A binder for this site on the DUF3870 domain-containing protein from Actinomycetes has to cover a chemically mixed surface. The target's strands and neighbouring helices present aliphatic side chains, a tyrosine and backbone groups, with arginines and aspartates among them. Burying nonpolar surface is generally favourable, but any polar group stripped of water along with it needs a new partner.

The target sequence is MYGDDRIQQVLRNPRVVLVSGYARLPDSVASHSQYQRLGVVLAVDTADGRVVAADTTLLTELARDFFRALVEGESVTEDVAELVRRVQTRYAGQSGAALTTALRRCLETYVQLREGDQLPADPGVGQEARP

The starting minibinder, 87 residues long, is NIKKKLKKLIKELKKRIKEELEEAAEEGITGGRAKILANAVEDADEMEEEAAESDGEEAERILKFIYDNLRFQLELFLNRIKRKRAQ

The binder meets the target through its second and third helices. All structures here are computed, and every binding outcome is a prediction drawn from a modelled interface rather than a measurement. Each mutant is made from the working design, the best so far, and is compared with it. Replaced residues always belong to the binder.

## Mutant 1: positions 50 and 69

In this binder, changing glutamate 50 to aspartate and asparagine 69 to histidine is predicted to leave binding about the same. Glu50 rests against the target's Arg37, whereas Asp50 forms salt bridges with Arg37 and Arg24 and a hydrogen bond with Tyr22. His69 keeps the asparagine's contact with the target's Val41 and adds a hydrogen bond to Asp55. These polar gains may only repay the cost of shedding water. Neither replacement is kept.

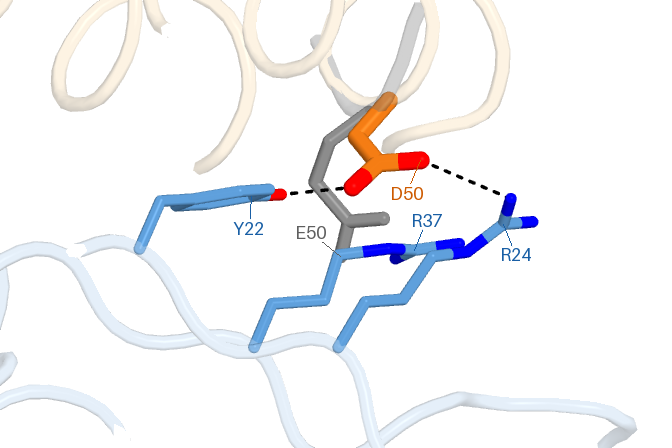
Glutamate 50 to aspartate near the target's Tyr22, Arg24 and Arg37, with the old binder laid onto the new pose, the old side chain gray, the new one orange and target residues blue. In every panel, a dashed line is a polar contact in that particular model; the text counts only contacts that most of the models share.

## Mutant 2: positions 50 and 64

With glutamate 50 to asparagine and lysine 64 to isoleucine, predicted engagement with the target fades. The first replacement removes a negative charge beside the target's Arg37, and the second alters a residue with no lasting target contact. The mutant cannot be placed reliably, so neither can be singled out, and both are dropped.

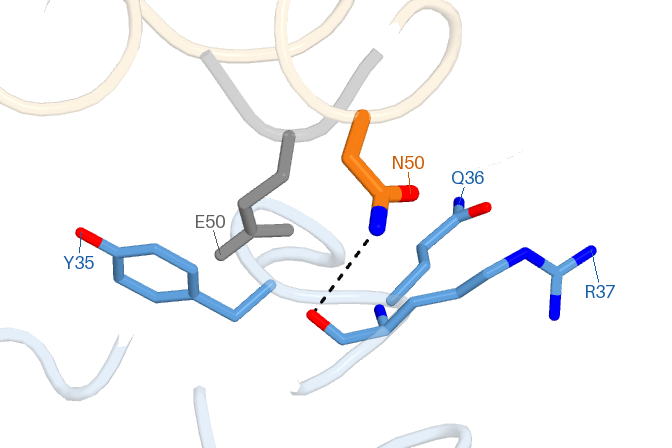
Glutamate 50 to asparagine, with the target's Tyr35, Gln36 and Arg37.

## Mutant 3: positions 47 and 76

The modelled effect of methionine 47 to tyrosine and leucine 76 to tryptophan is to reduce binding. Met47 lies against the target's Tyr22, and Leu76 against its Leu11 and Leu18. Either bulky ring could crowd its site, although the pose is too uncertain to show this. The working design stands.

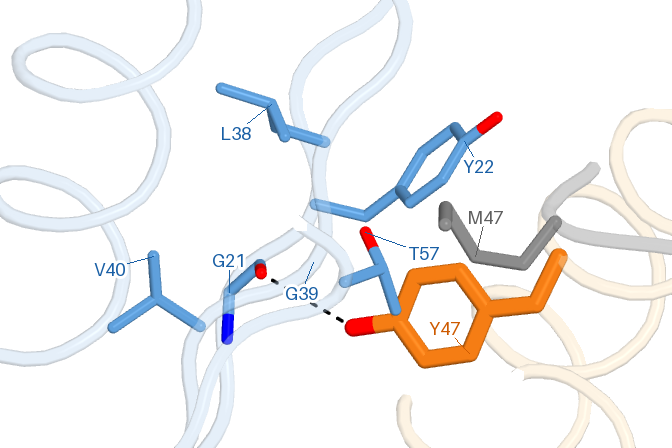
Methionine 47 to tyrosine, with target residues including Tyr22, Gly39 and Thr57.

## Mutant 4: position 65

Changing phenylalanine 65 to leucine is predicted to impair binding. The ring covers the target's Gly39, Val40 and Val41 and its Asp55, Thr56 and Thr57. No dependable pose emerges for the mutant, but a smaller, branched side chain plausibly cannot cover this broad patch. Phe65 stays.

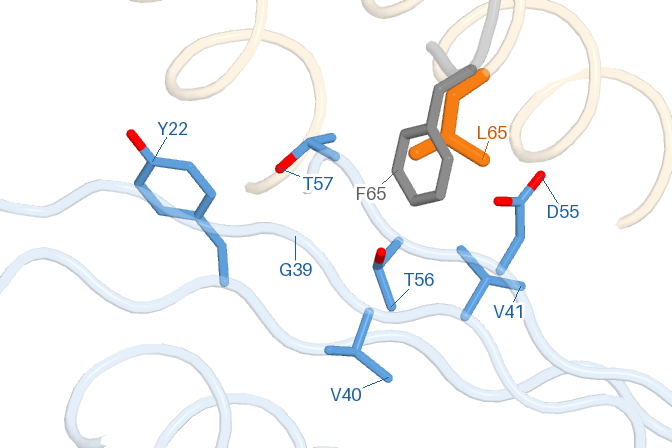
Phenylalanine 65 to leucine, with the target's Gly39 to Val41 and Asp55 to Thr57.

## Mutant 5: positions 68 and 73

In this binder, aspartate 68 to glutamate with glutamine 73 to arginine lowers predicted binding. Asp68 has no regular partner, while Gln73 touches the target's Leu18 and hydrogen-bonds to its backbone. A charge may be unwelcome beside that leucine, but the paired change and unresolved pose leave the cause open. Both are discarded.

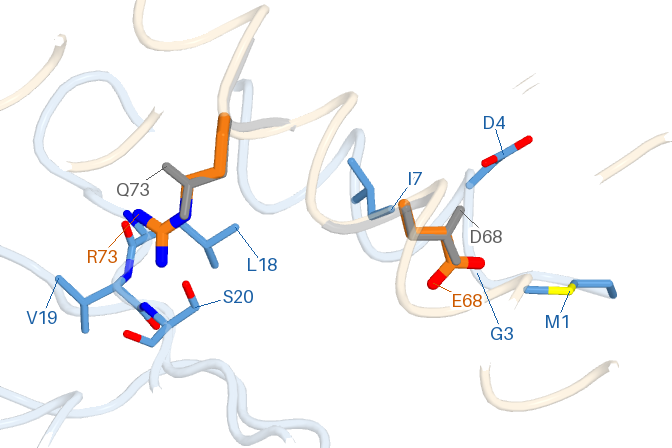
Glutamine 73 to arginine and aspartate 68 to glutamate, laid onto the earlier pose near the target's Ile7, Leu18 and Ser20.

## Mutant 6: positions 50 and 76

With glutamate 50 to asparagine and leucine 76 to glutamine, engagement is expected to remain roughly steady. This mutant gives up the charge near the target's Arg37 and puts an amide where leucine meets Leu11 and Leu18. Its placement is doubtful, and the contacts do not explain the tolerance. Neither replacement goes forward.

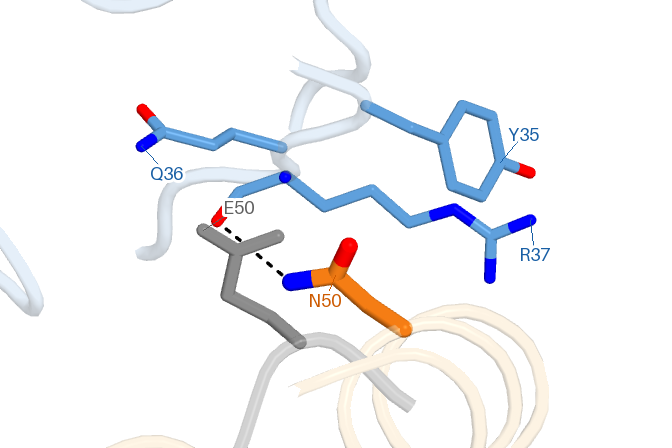
Glutamate 50 to asparagine beside the target's Tyr35, Gln36 and Arg37.

## Mutant 7: position 73

The computed effect of glutamine 73 to phenylalanine is to improve binding. The hydrogen bond to the target's Leu18 backbone disappears, but the ring reaches across Leu18, Val19, Ser20 and Val41. Covering this largely nonpolar strand surface appears to be worth more than the lost bond. Nearby, the binder's Asn69 gains a hydrogen bond to the target's Asp55, and Phe65 loses touch with Val40. Phe73 enters the working design.

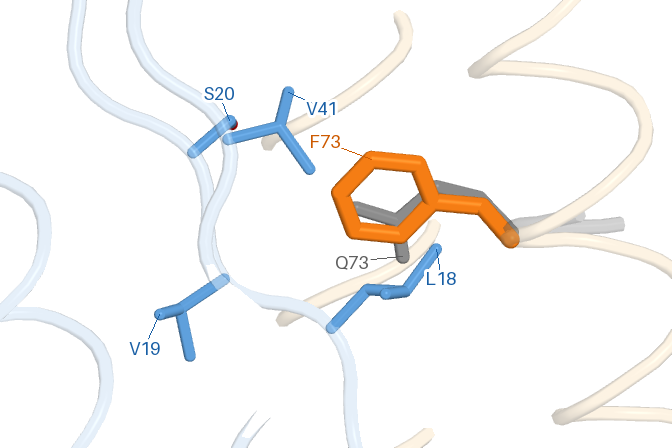
Glutamine 73 to phenylalanine, with the target's Leu18, Val19, Ser20 and Val41.

## Mutant 8: positions 61 and 69

Changing arginine 61 to phenylalanine and asparagine 69 to histidine is predicted to improve binding greatly. Arg61 hydrogen-bonds to the backbone of the target's Thr57 and Leu58, but holds its positive charge close to the target's Arg64. Phe61 lies against Thr57, Leu59 and Arg64, presumably exchanging repulsion for close packing. His69 preserves the contact with Val41 and the hydrogen bond to Asp55, and also leans against that aspartate. The pair shares the credit, and both are kept.

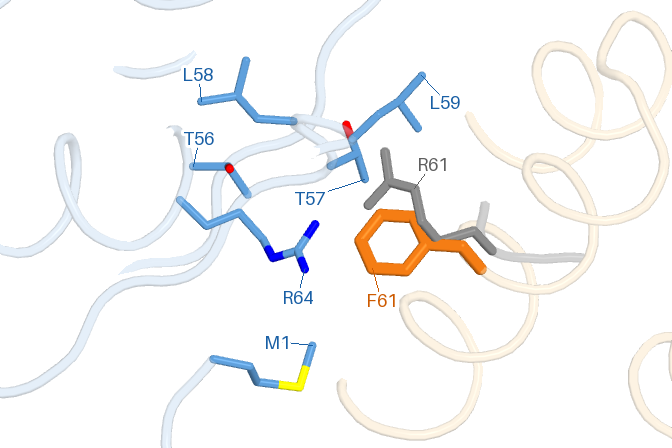
Arginine 61 to phenylalanine, with target residues including Thr57, Leu59 and Arg64.

## Mutant 9: position 47

In this binder, methionine 47 to glutamine sharply reduces predicted binding. The two side chains have similar reach, but an amide is probably a poorer partner than a thioether for the ring of the target's Tyr22. No trustworthy pose is available to check this. Met47 remains.

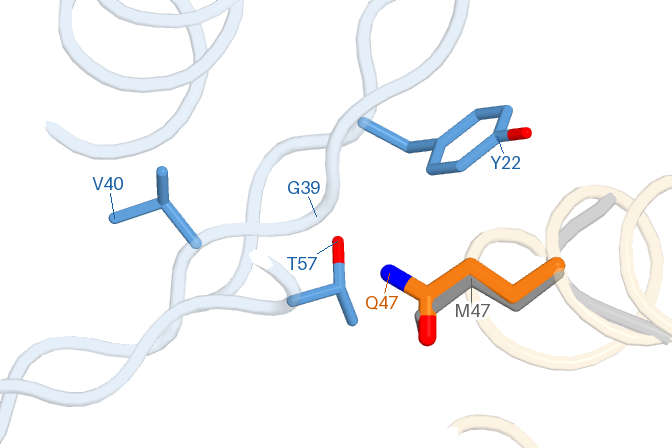
Methionine 47 to glutamine, laid onto the earlier pose near the target's Tyr22, Gly39, Val40 and Thr57.

## Mutant 10: position 61

With phenylalanine 61 to threonine, modelled engagement falls steeply. The mutant's position is uncertain, but a short, polar side chain seems unlikely to span the target's Thr57, Leu59 and Arg64 as the ring does. Merely having no positive charge here is apparently not enough. Phe61 is retained.

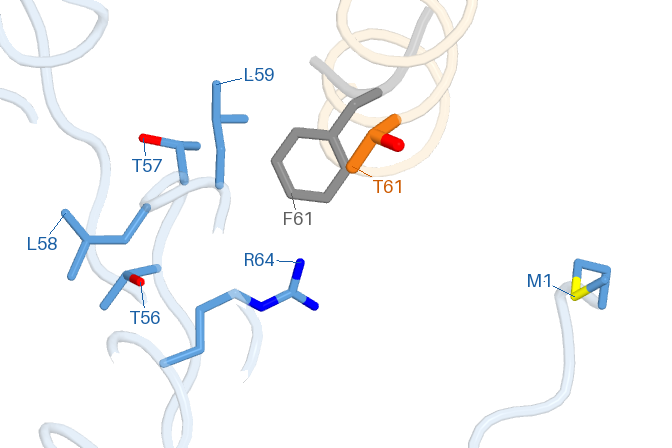
Phenylalanine 61 to threonine, with the target's Thr57, Leu59 and Arg64.

## Mutant 11: positions 31 and 80

The predicted effect of glycine 31 to lysine and arginine 80 to serine is to reduce binding. Arg80 only grazes the target's Asp122, and Gly31, Lys31 and Ser80 all lack persistent partners. The binder's Arg33 even gains a hydrogen bond to the backbone of the target's Pro14, so contacts do not account for the decline. Losing a glycine might strain the binder's loop. Both replacements are set aside.

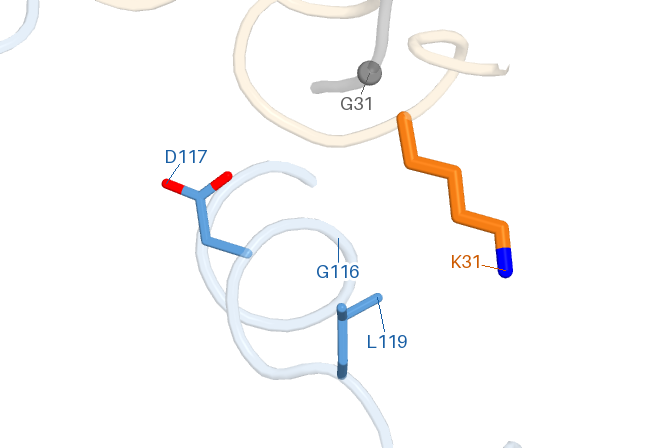
Glycine 31 to lysine, with the target's Gly116, Asp117 and Leu119.

## Mutant 12: position 65

Changing phenylalanine 65 to alanine is expected to impair binding severely. Only a methyl group remains where the ring meets the target's Val41, Asp55, Thr56 and Thr57. The model finds no settled pose, but the result agrees with the leucine mutant in suggesting that this patch needs broad coverage. Phe65 stays.

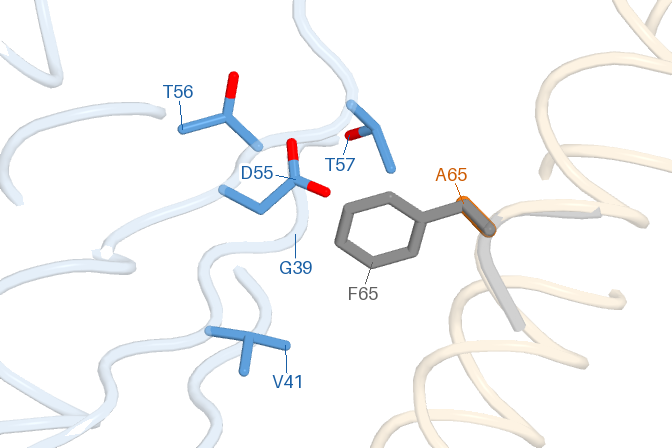
Phenylalanine 65 to alanine, laid onto the earlier pose near the target's Val41 and Asp55 to Thr57.

## Mutant 13: positions 43 and 58

In this binder, aspartate 43 to glutamate with glutamate 58 to aspartate greatly weakens predicted binding. Asp43 hydrogen-bonds to the target's Ser20 and the backbone of Gly21, and touches Tyr22. Glu58 rests on the target's Leu59. Both charges are conserved, so side-chain length probably matters, though without a reliable pose or separate mutants we cannot say where. Neither is adopted.

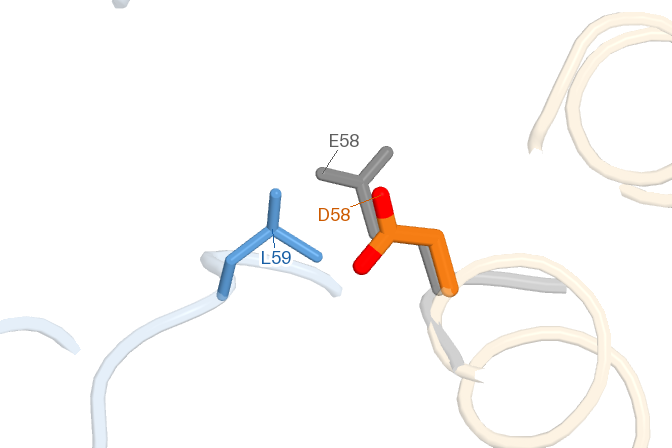
Glutamate 58 to aspartate, laid onto the earlier pose beside the target's Leu59.

## Mutant 14: positions 33 and 61

With arginine 33 to lysine and phenylalanine 61 to isoleucine, computed engagement drops sharply. Arg33 lies along the target's Val17, and Phe61 across its Thr57, Leu59 and Arg64. Isoleucine is hydrophobic but lacks a flat face, which may matter given the threonine result. The lysine could also contribute, and the pose is unresolved. The working design is unchanged.

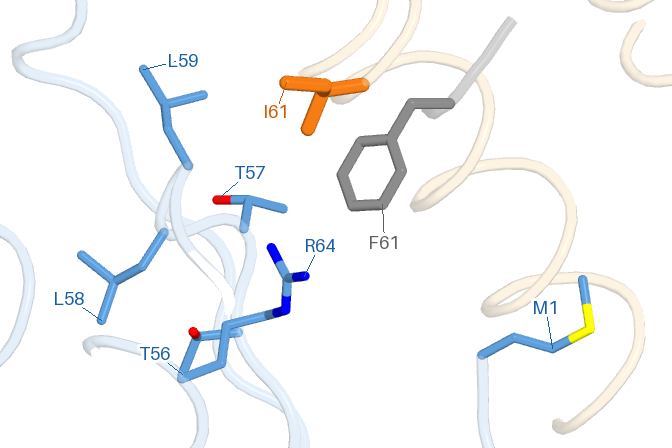
Phenylalanine 61 to isoleucine, with the target's Thr57, Leu59 and Arg64.

## Mutant 15: position 76

The modelled effect of leucine 76 to valine is a large reduction in binding. Leucine sits against the target's Leu11 and Leu18, whereas valine only brushes these and Val10. The binder's Phe73 also loses the target's Ser20, while Asp68 and His69 pick up contacts at the target's N-terminus. Since the longer glutamine appeared tolerable in an earlier pair, reach may matter more here than hydrophobicity alone. Leu76 is kept.

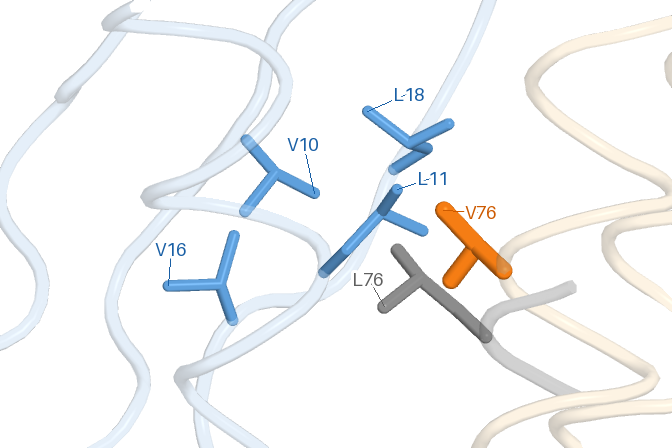
Leucine 76 to valine, with the target's Val10, Leu11, Val16 and Leu18.

## Mutant 16: position 73

Changing phenylalanine 73 to valine is predicted to impair binding heavily. The mutant cannot be positioned with confidence, but valine is probably too short to bridge from the target's Leu18, Val19 and Ser20 to Val41. It also cannot make the original glutamine's side-chain hydrogen bond. Phe73 remains.

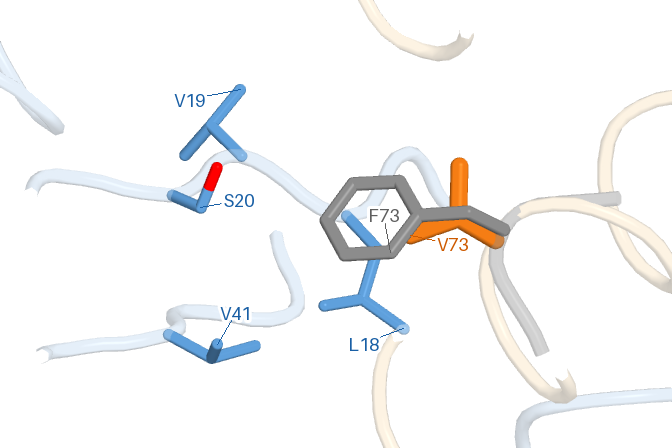
Phenylalanine 73 to valine, with the target's Leu18, Val19, Ser20 and Val41.

## Mutant 17: position 65

In this binder, methionine in place of phenylalanine 65 markedly reduces predicted binding. Methionine is long and nonpolar, yet the pose is again uncertain. Together with leucine and alanine, it suggests that the target's Val41 and Asp55 to Thr57 suit a rigid, flat ring. The replacement is dropped.

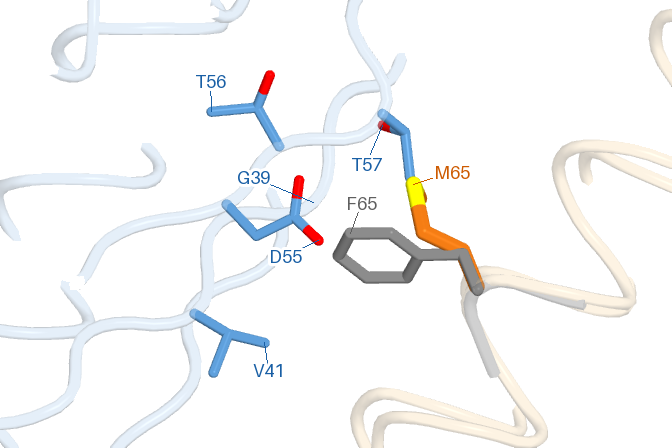
Phenylalanine 65 to methionine, laid onto the earlier pose near the target's Val41 and Asp55 to Thr57.

## Mutant 18: position 36

With isoleucine 36 to valine, predicted engagement strengthens. Both side chains touch the target's Val19 and Leu113, so local contacts do not explain the gain. Elsewhere, the binder's Arg33 forms a salt bridge with the target's Asp117, and Leu76 reaches Val17. Removing one carbon may let the helices settle more closely. Val36 joins the working design.

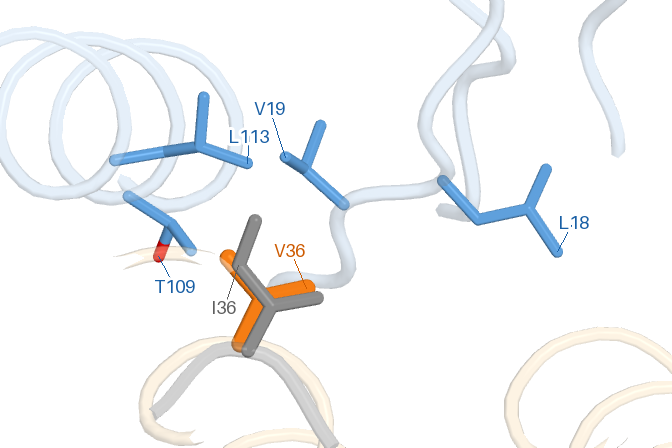
Isoleucine 36 to valine, with the target's Leu18, Val19, Thr109 and Leu113.

## Mutant 19: position 61

The computed effect of phenylalanine 61 to glutamine is a large loss of binding. Gln61 still touches the target's Leu59 and hydrogen-bonds to the backbone of Leu58 and Leu59, but it no longer lies against Thr57 or Arg64. The binder's Gly32 gains a backbone hydrogen bond with the target's Gly116, while Lys35 loses Gln112 and Val36 loses Val19. The new bonds apparently cannot make up for the lost packing, and Phe61 stays.

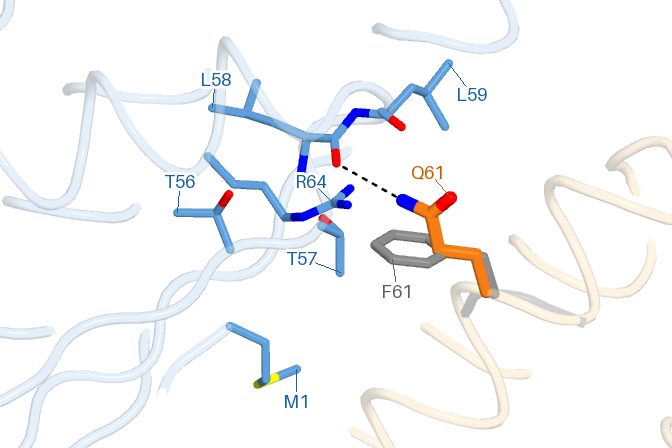
Phenylalanine 61 to glutamine, with the target's Thr57, Leu58, Leu59 and Arg64.

## What the target asks of a binder

The best design is mutant 18, which carries Val36, Phe61, His69 and Phe73. Its modelled interface is confident, and it is predicted to bind far better than the starting design.

Its sequence is NIKKKLKKLIKELKKRIKEELEEAAEEGITGGRAKVLANAVEDADEMEEEAAESDGEEAEFILKFIYDHLRFFLELFLNRIKRKRAQ

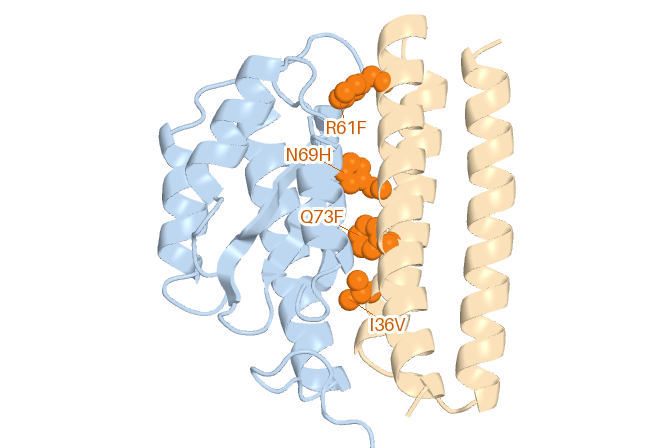
The final complex, with the target pale blue, the binder pale orange and side chains that differ from the start as orange spheres.

The predictions favour a row of aromatic rings on the binder's third helix: Phe61 against the target's Thr57, Leu59 and Arg64, Phe65 over Val41 and Asp55 to Thr57, and Phe73 across Leu18 to Ser20 and Val41. Between them, His69 offers a hydrogen bond to the target's Asp55, though its separate value is untested. The binder's Phe72, never varied, and Leu76 extend the nonpolar surface to the target's Ile7, Leu11, Val17 and Leu18.

On the second helix, the models favour a compact valine at position 36 against the target's Val19 and Leu113, and methionine at 47 against Tyr22. The binder's Asn39 and Asp43 supply hydrogen bonds around the target's Ser20, while Arg33, Glu49 and Glu53 pair with the target's Asp117, Arg24 and Arg37 respectively.

The predictions argue against giving up the rings at 61, 65 or 73, shortening Leu76, making position 47 polar, or changing the lengths of Asp43 and Glu58 together. A positive charge beside the target's Arg64 also looks best avoided. Throughout, they favour side chains that fit and cover the surface over added hydrogen bonds alone.